Q: The target is an iron-binding protein from Paenibacillaceae: MSKVKITKYDEGPFVIQGSFELVDGSGNTFQTSDTIAVCRCGQSKTQPFCDATHKTCGFREASSAQ

The starting antibody Fv, numbered sequentially along each chain, is: VH: QVQLQQSGAELMNPGASVKISCKSTGYIKGFSDTEWVKQRPGHGLEWMGEIYPLTGIVNHNEKFKGKAIFTADASSNTAYMELSSLTSEDSAVYYCARGATYKGIYESYWGQGTLVTVSA VL: DVLMTQTPLSLPVSLGDQASISCRSSQTLLSRYGVNLLEWYLQKPGQSPKLLIYKASNRYSGVPDRVSGSGSGTDFTLKISRVEAEDLGVYYCFQIHSYPFTFGGGTKLEIK

Every structure and effect on binding here is computed, not measured.

Should VH Phe31Trp, VH Thr55Arg and VL Leu37Arg be avoided?

A: As a set, yes: predicted binding drops. VH Trp31 covers the same target residues as the phenylalanine (Tyr9, Pro13, Val15 and His54), and VH Arg55, like the threonine, only grazes the target. VL Arg37 adds a hydrogen bond to the target's Lys55 backbone, but VL Tyr33 loses its backbone bond to the target's Cys57, which may outweigh the gain.

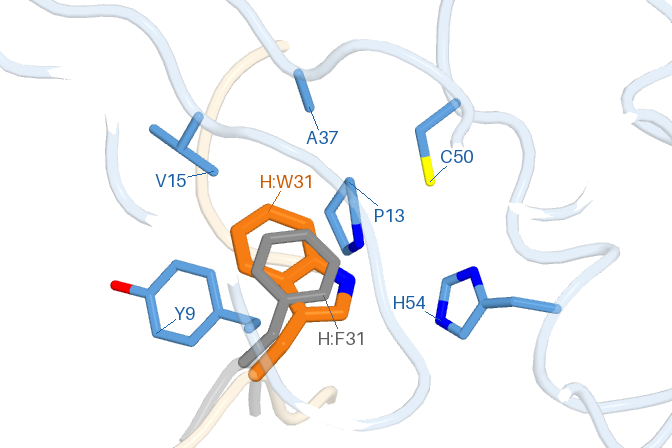
VH Phe31Trp near the target's Tyr9, Pro13, Val15 and His54, with the old side chain gray, the new one orange and target residues blue. Each close-up shows one of several predicted models, with close polar atoms joined by dashes; the text goes by what most predictions agree on, which may be fewer bonds.

Q: Is VH Phe31Gly with VL Phe101Leu an upgrade over the baseline?

A: No, it's a predicted downgrade, with no reliable pose to inspect. Glycine removes the ring lying on the target's Tyr9 patch, and leucine shrinks the side chain resting on its Lys55 and Thr56. Lost packing at either site could be responsible.

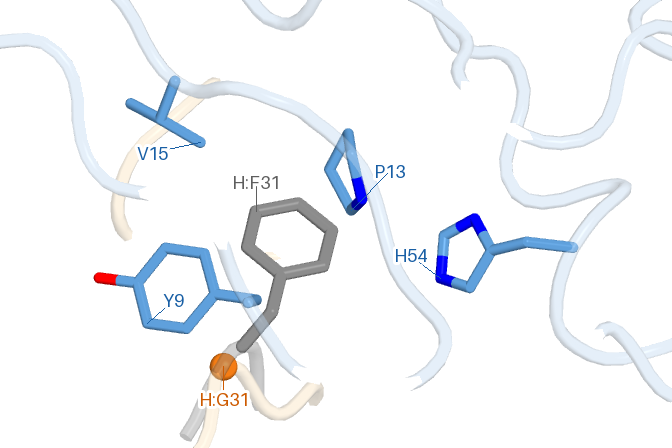
VH Phe31Gly near the target's Tyr9, Pro13, Val15 and His54.

Q: Would VH Thr55Ile and VL Leu37Phe be worth keeping?

A: No, modelled binding declines, and the pose is uncertain. VH Thr55 only skims the target, while VL Leu37 sits against the target's Thr56 and Gly58. A rigid ring may fit poorly there, though neither replacement is isolated.

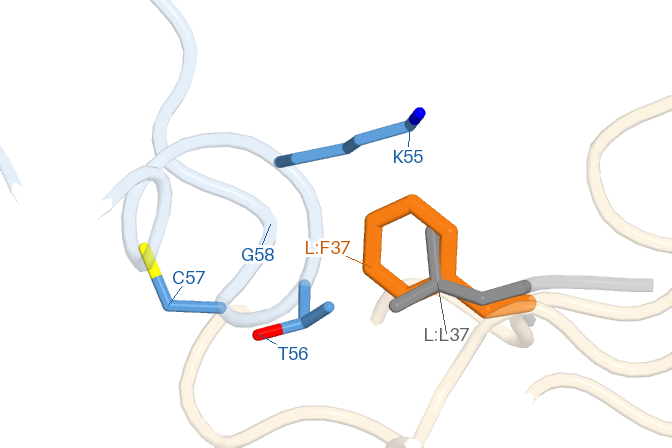
VL Leu37Phe beside the target's Lys55, Thr56, Cys57 and Gly58.

Q: Will VH Ile57Leu and VL Arg32Ser let the binder engage more strongly?

A: Yes, more strongly in the prediction, and this becomes the baseline. VH residue 57 shifts from the target's Cys50 to Asp51. VL Ser32 keeps arginine's hydrogen bond to the target's Gln43 with a much shorter side chain. VH Thr55 now rests on the target's Ala37, while VH Leu54 leaves its Val15 and Thr35, suggesting that CDR-H2 settles differently.

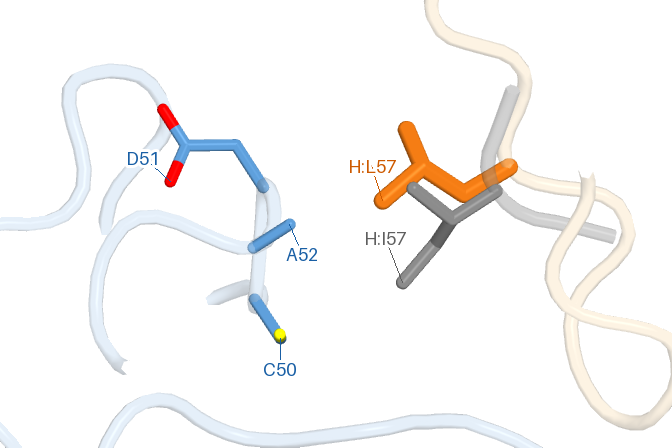
VH Ile57Leu beside the target's Cys50, Asp51 and Ala52.

Q: Tighter or looser after VH Gly30Gln, VL Ser31Phe and VL Tyr33Ile?

A: Much looser, as computed, with no dependable pose. VH Gly30 is peripheral, but the baseline's VL Ser31 and Tyr33 hydrogen-bond to the target's backbone at Cys57 and Cys41, respectively. Neither new side chain can make such bonds, so CDR-L1 plausibly loses its hold.

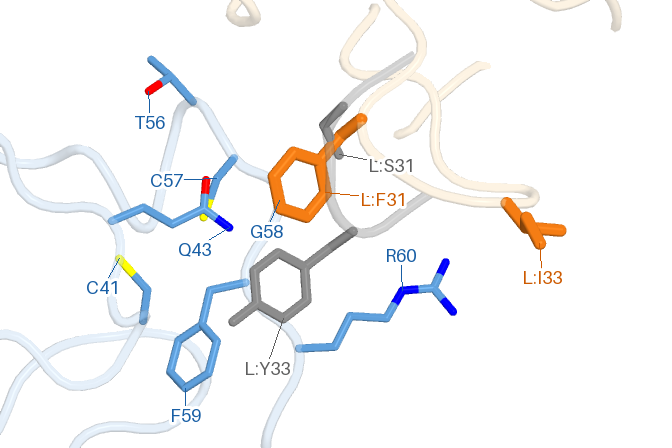
VL Tyr33Ile and Ser31Phe, laid onto the earlier design's pose, near the target's Cys41, Cys57, Gly58 and Phe59.

Q: Should VL Ser31Asp, Val35Pro and Ile96His be avoided?

A: Together, yes: expected binding falls. VL Asp31 bonds to the target's backbone at Gly58 instead of Cys57, and VL His96 gains a bond to the target's Lys55 backbone. However, VL Pro35 gives up most of valine's packing on the target's Gly58 and Arg60, and VL Ser32 loses its bond to the target's Gln43. Proline's rigidity may disturb the loop.

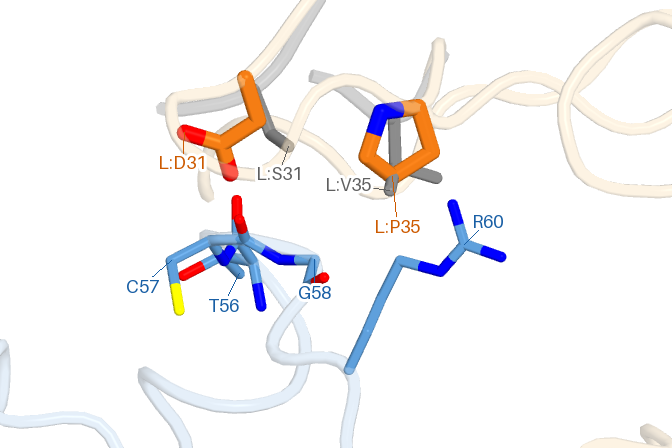
VL Ser31Asp and Val35Pro near the target's Cys57, Gly58 and Arg60.

Q: Is VH Thr55Lys with VL Ser31Phe an upgrade?

A: No, it's a large predicted downgrade, without a trustworthy pose. A long, charged lysine replaces the threonine on the target's Ala37, and phenylalanine again removes the hydroxyl bonded to the target's Cys57. Two steep losses sharing VL Ser31Phe suggest little room for a ring, although other replacements accompany it both times.

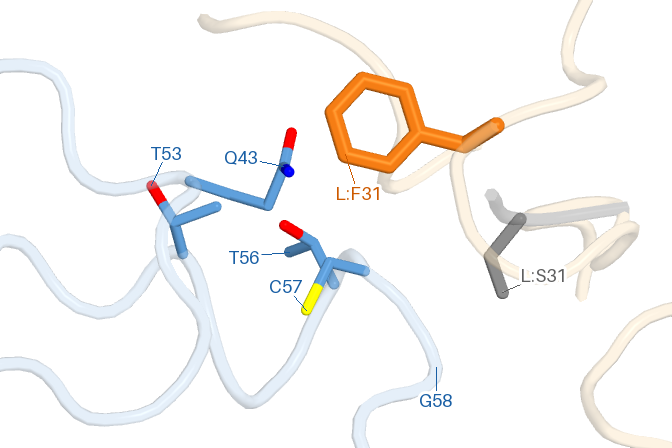
VL Ser31Phe near the target's Thr56, Cys57 and Gly58.

Q: Would VH Tyr52His, VL Ser32Asp and VL Tyr99Met be worth keeping?

A: Not especially; computed binding barely changes, so the baseline stays. VH residue 52 loses its packing on the target's Ala52 and a hydrogen bond to its Lys55. VL Asp32 no longer bonds to the target's Gln43, VL residue 99 stops packing on its Thr56, and VH Thr55 leaves its Ala37. The contacts don't explain why this costs so little.

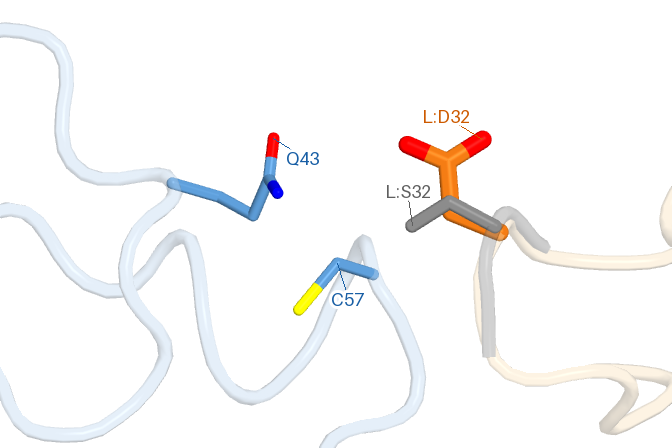
VL Ser32Asp beside the target's Gln43 and Cys57.

Q: Will VH Lys103Asn, VL Tyr33Trp and VL Tyr99Arg make it engage more strongly?

A: Yes, by prediction, and all three join the baseline. VH Asn103 keeps the bond to the target's Asp10, which uses the backbone and needs no lysine. VL Trp33 gives up tyrosine's bond to the target's Cys41, but its larger ring extends the packing from Cys57, Gly58 and Phe59 to Arg60. VL Arg99 trades packing on the target's Thr56 for a bond to its Ala52 backbone. Any of these could contribute.

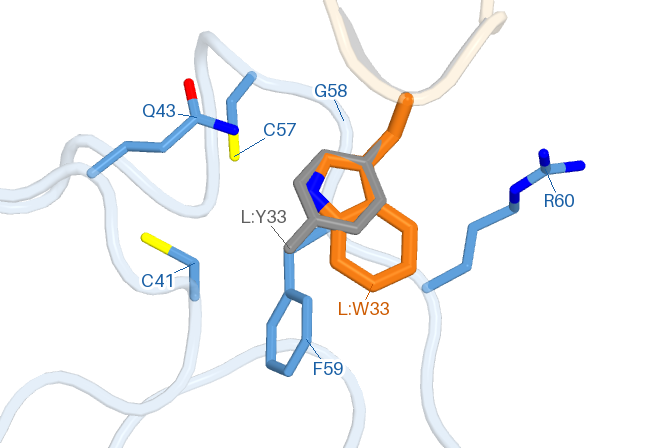
VL Tyr33Trp near the target's Cys41, Cys57, Gly58, Phe59 and Arg60.

Q: Tighter or looser after VL Val35Gln and His97Val?

A: Tighter, as modelled, and both carry forward. VL Gln35 preserves valine's packing on the target's Gly58 and Arg60, and its amide can reach the Gly58 backbone, where a hydrogen bond appears. VL residue 97 only brushes the target's Thr56 either way, making glutamine the likelier contributor.

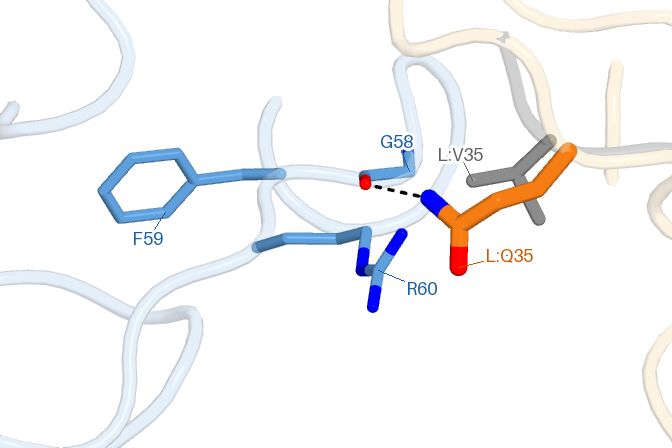
VL Val35Gln beside the target's Gly58, Phe59 and Arg60.

Q: Should VH Gly30Leu, Tyr52Leu and Gly104Asp be avoided?

A: As a group, yes: predicted binding drops sharply. VH Leu52 retains little of tyrosine's contact with the target's Ala52, and neither glycine's replacement finds a steady partner. VH Tyr102 gains packing on the target's Tyr9, but VH Phe31, VH Asn103 and VL Ser32 lose the target's His54, Asp10 and Gln43, respectively. Such scattered losses suggest the loops need glycine's flexibility.

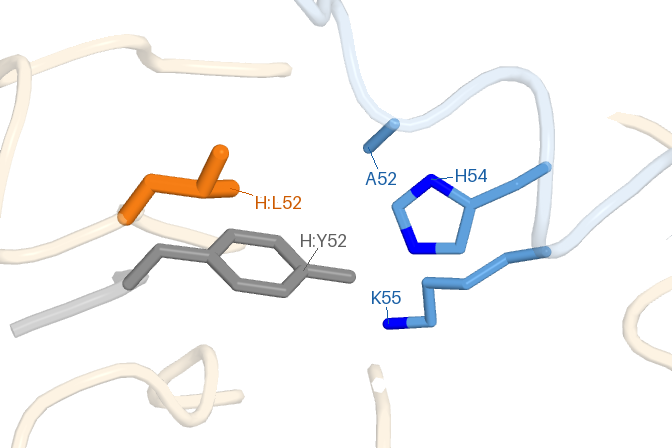
VH Tyr52Leu near the target's Ala52, His54 and Lys55.

Q: Is VH Thr55Met with VH Leu57Ile an upgrade?

A: No, it's a computed downgrade. VH Met55 still rests on the target's Ala37, but VH Ile57 touches only the target's Asp51, whereas the baseline's leucine also reaches Ala52. VL Gln35 gains a bond to the target's Arg60 and loses packing on its Gly58. Leucine's branching may fit better, though methionine could share the blame.

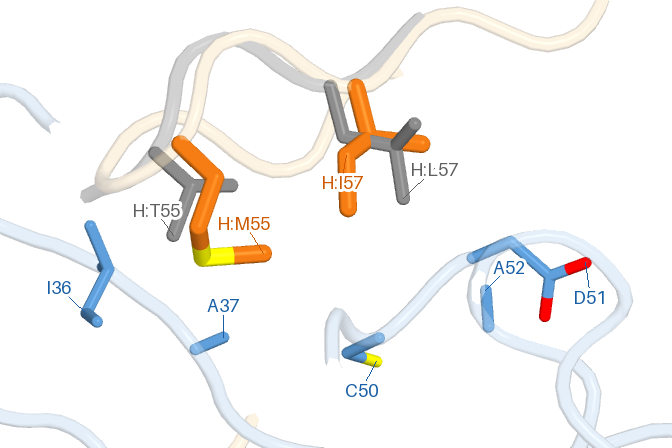
VH Leu57Ile and Thr55Met near the target's Ala37, Asp51 and Ala52.

Q: Would VH Ser108Tyr and VL Ser98Asp be worth keeping?

A: Not especially; expected binding hardly moves, and neither is kept. VH residue 108 has no stable target contact before or after, and VL residue 98 stays at the fringe of the target's Thr56. The added bulk and charge presumably have little to act on.

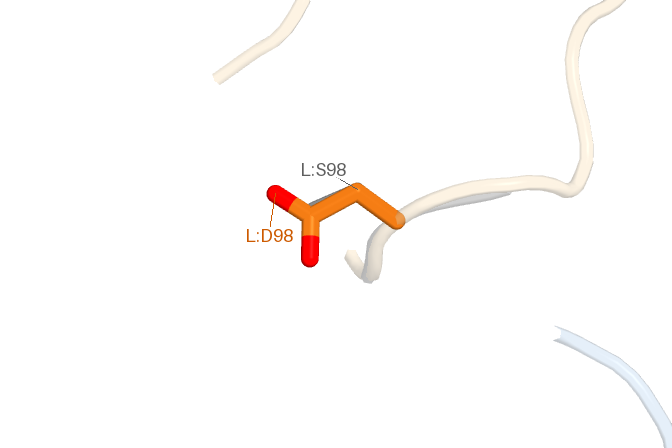
VL Ser98Asp, with no target residue close enough to be drawn.

Q: Will VL Ser32Leu and Val97Leu make it engage more strongly?

A: No, about as strongly in the prediction, so the baseline stands. VL Leu32 exchanges the hydrogen bond to the target's Gln43 for packing on Gln43 and Cys57, apparently an even trade. VL residue 97 still just grazes the target's Thr56.

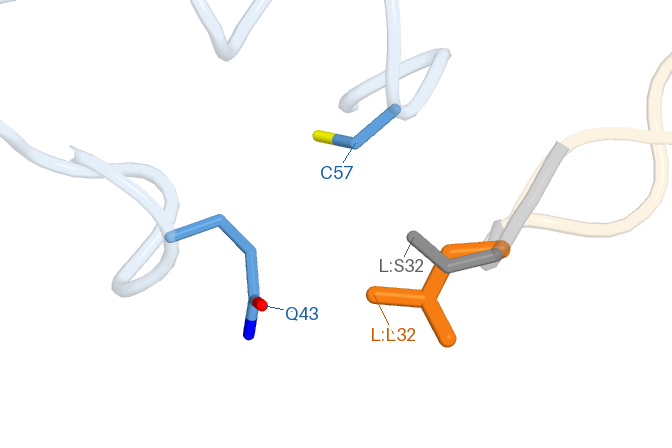
VL Ser32Leu beside the target's Gln43 and Cys57.

Q: Tighter or looser after VL Ser32Tyr and Trp33Tyr?

A: Neither, really, as modelled, and the baseline remains. VL Tyr32 swaps the bond to the target's Gln43 for packing on Gln43 and Cys57, plus a backbone bond to Cys57. VL Tyr33 regains the bond to the target's Cys41 but loses its Arg60. Either aromatic seems workable at VL position 33.

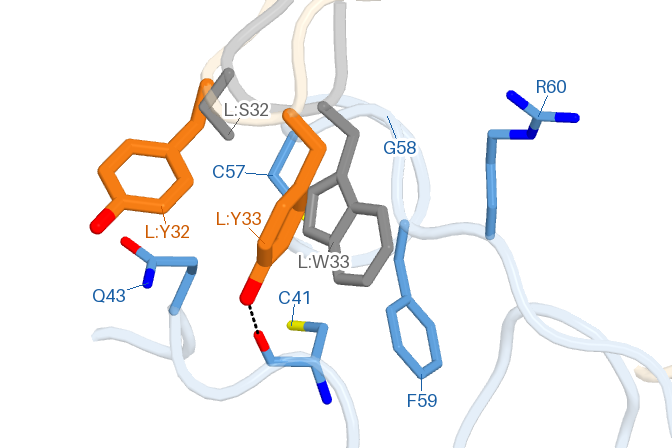
VL Trp33Tyr and Ser32Tyr near the target's Cys41, Gln43, Cys57 and Arg60.

Q: Which design is best overall?

A: The one carrying VH Ile57Leu and Lys103Asn with VL Arg32Ser, Tyr33Trp, Val35Gln, His97Val and Tyr99Arg. It is predicted to bind far better than the start, with moderate confidence in the interface.

Its sequence is: VH: QVQLQQSGAELMNPGASVKISCKSTGYIKGFSDTEWVKQRPGHGLEWMGEIYPLTGLVNHNEKFKGKAIFTADASSNTAYMELSSLTSEDSAVYYCARGATYNGIYESYWGQGTLVTVSA VL: DVLMTQTPLSLPVSLGDQASISCRSSQTLLSSWGQNLLEWYLQKPGQSPKLLIYKASNRYSGVPDRVSGSGSGTDFTLKISRVEAEDLGVYYCFQIVSRPFTFGGGTKLEIK

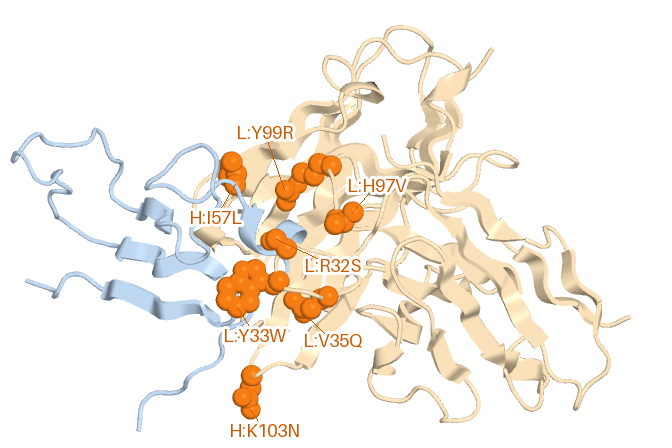
The whole final complex, with the target pale blue, the binder pale orange and side chains that differ from the start as orange spheres.

Q: What does this target want from a binder?

A: The predictions favor a close hold on the target's Thr56 to Arg60 stretch, using its exposed backbone: a small hydroxyl at VL 31, an aromatic at VL 33, glutamine at VL 35 and leucine at VL 37. VL 32 tolerates varied side chains.

The target's Lys55 forms salt bridges with VH Asp33, Glu35 and Glu50, which no design alters, and packs against VL Phe101. VH Phe31 covers the target's Tyr9 patch, while VH Leu57 and VL Arg99 meet the region around its Ala52.

Because replacements come in groups, the cautions are tentative. The predictions disfavor phenylalanine at VL 31, proline at VL 35, larger side chains at VH 55 or VL 37, shrinking the rings at VH 31 and VL 101, and replacing the glycines at VH 30 and 104.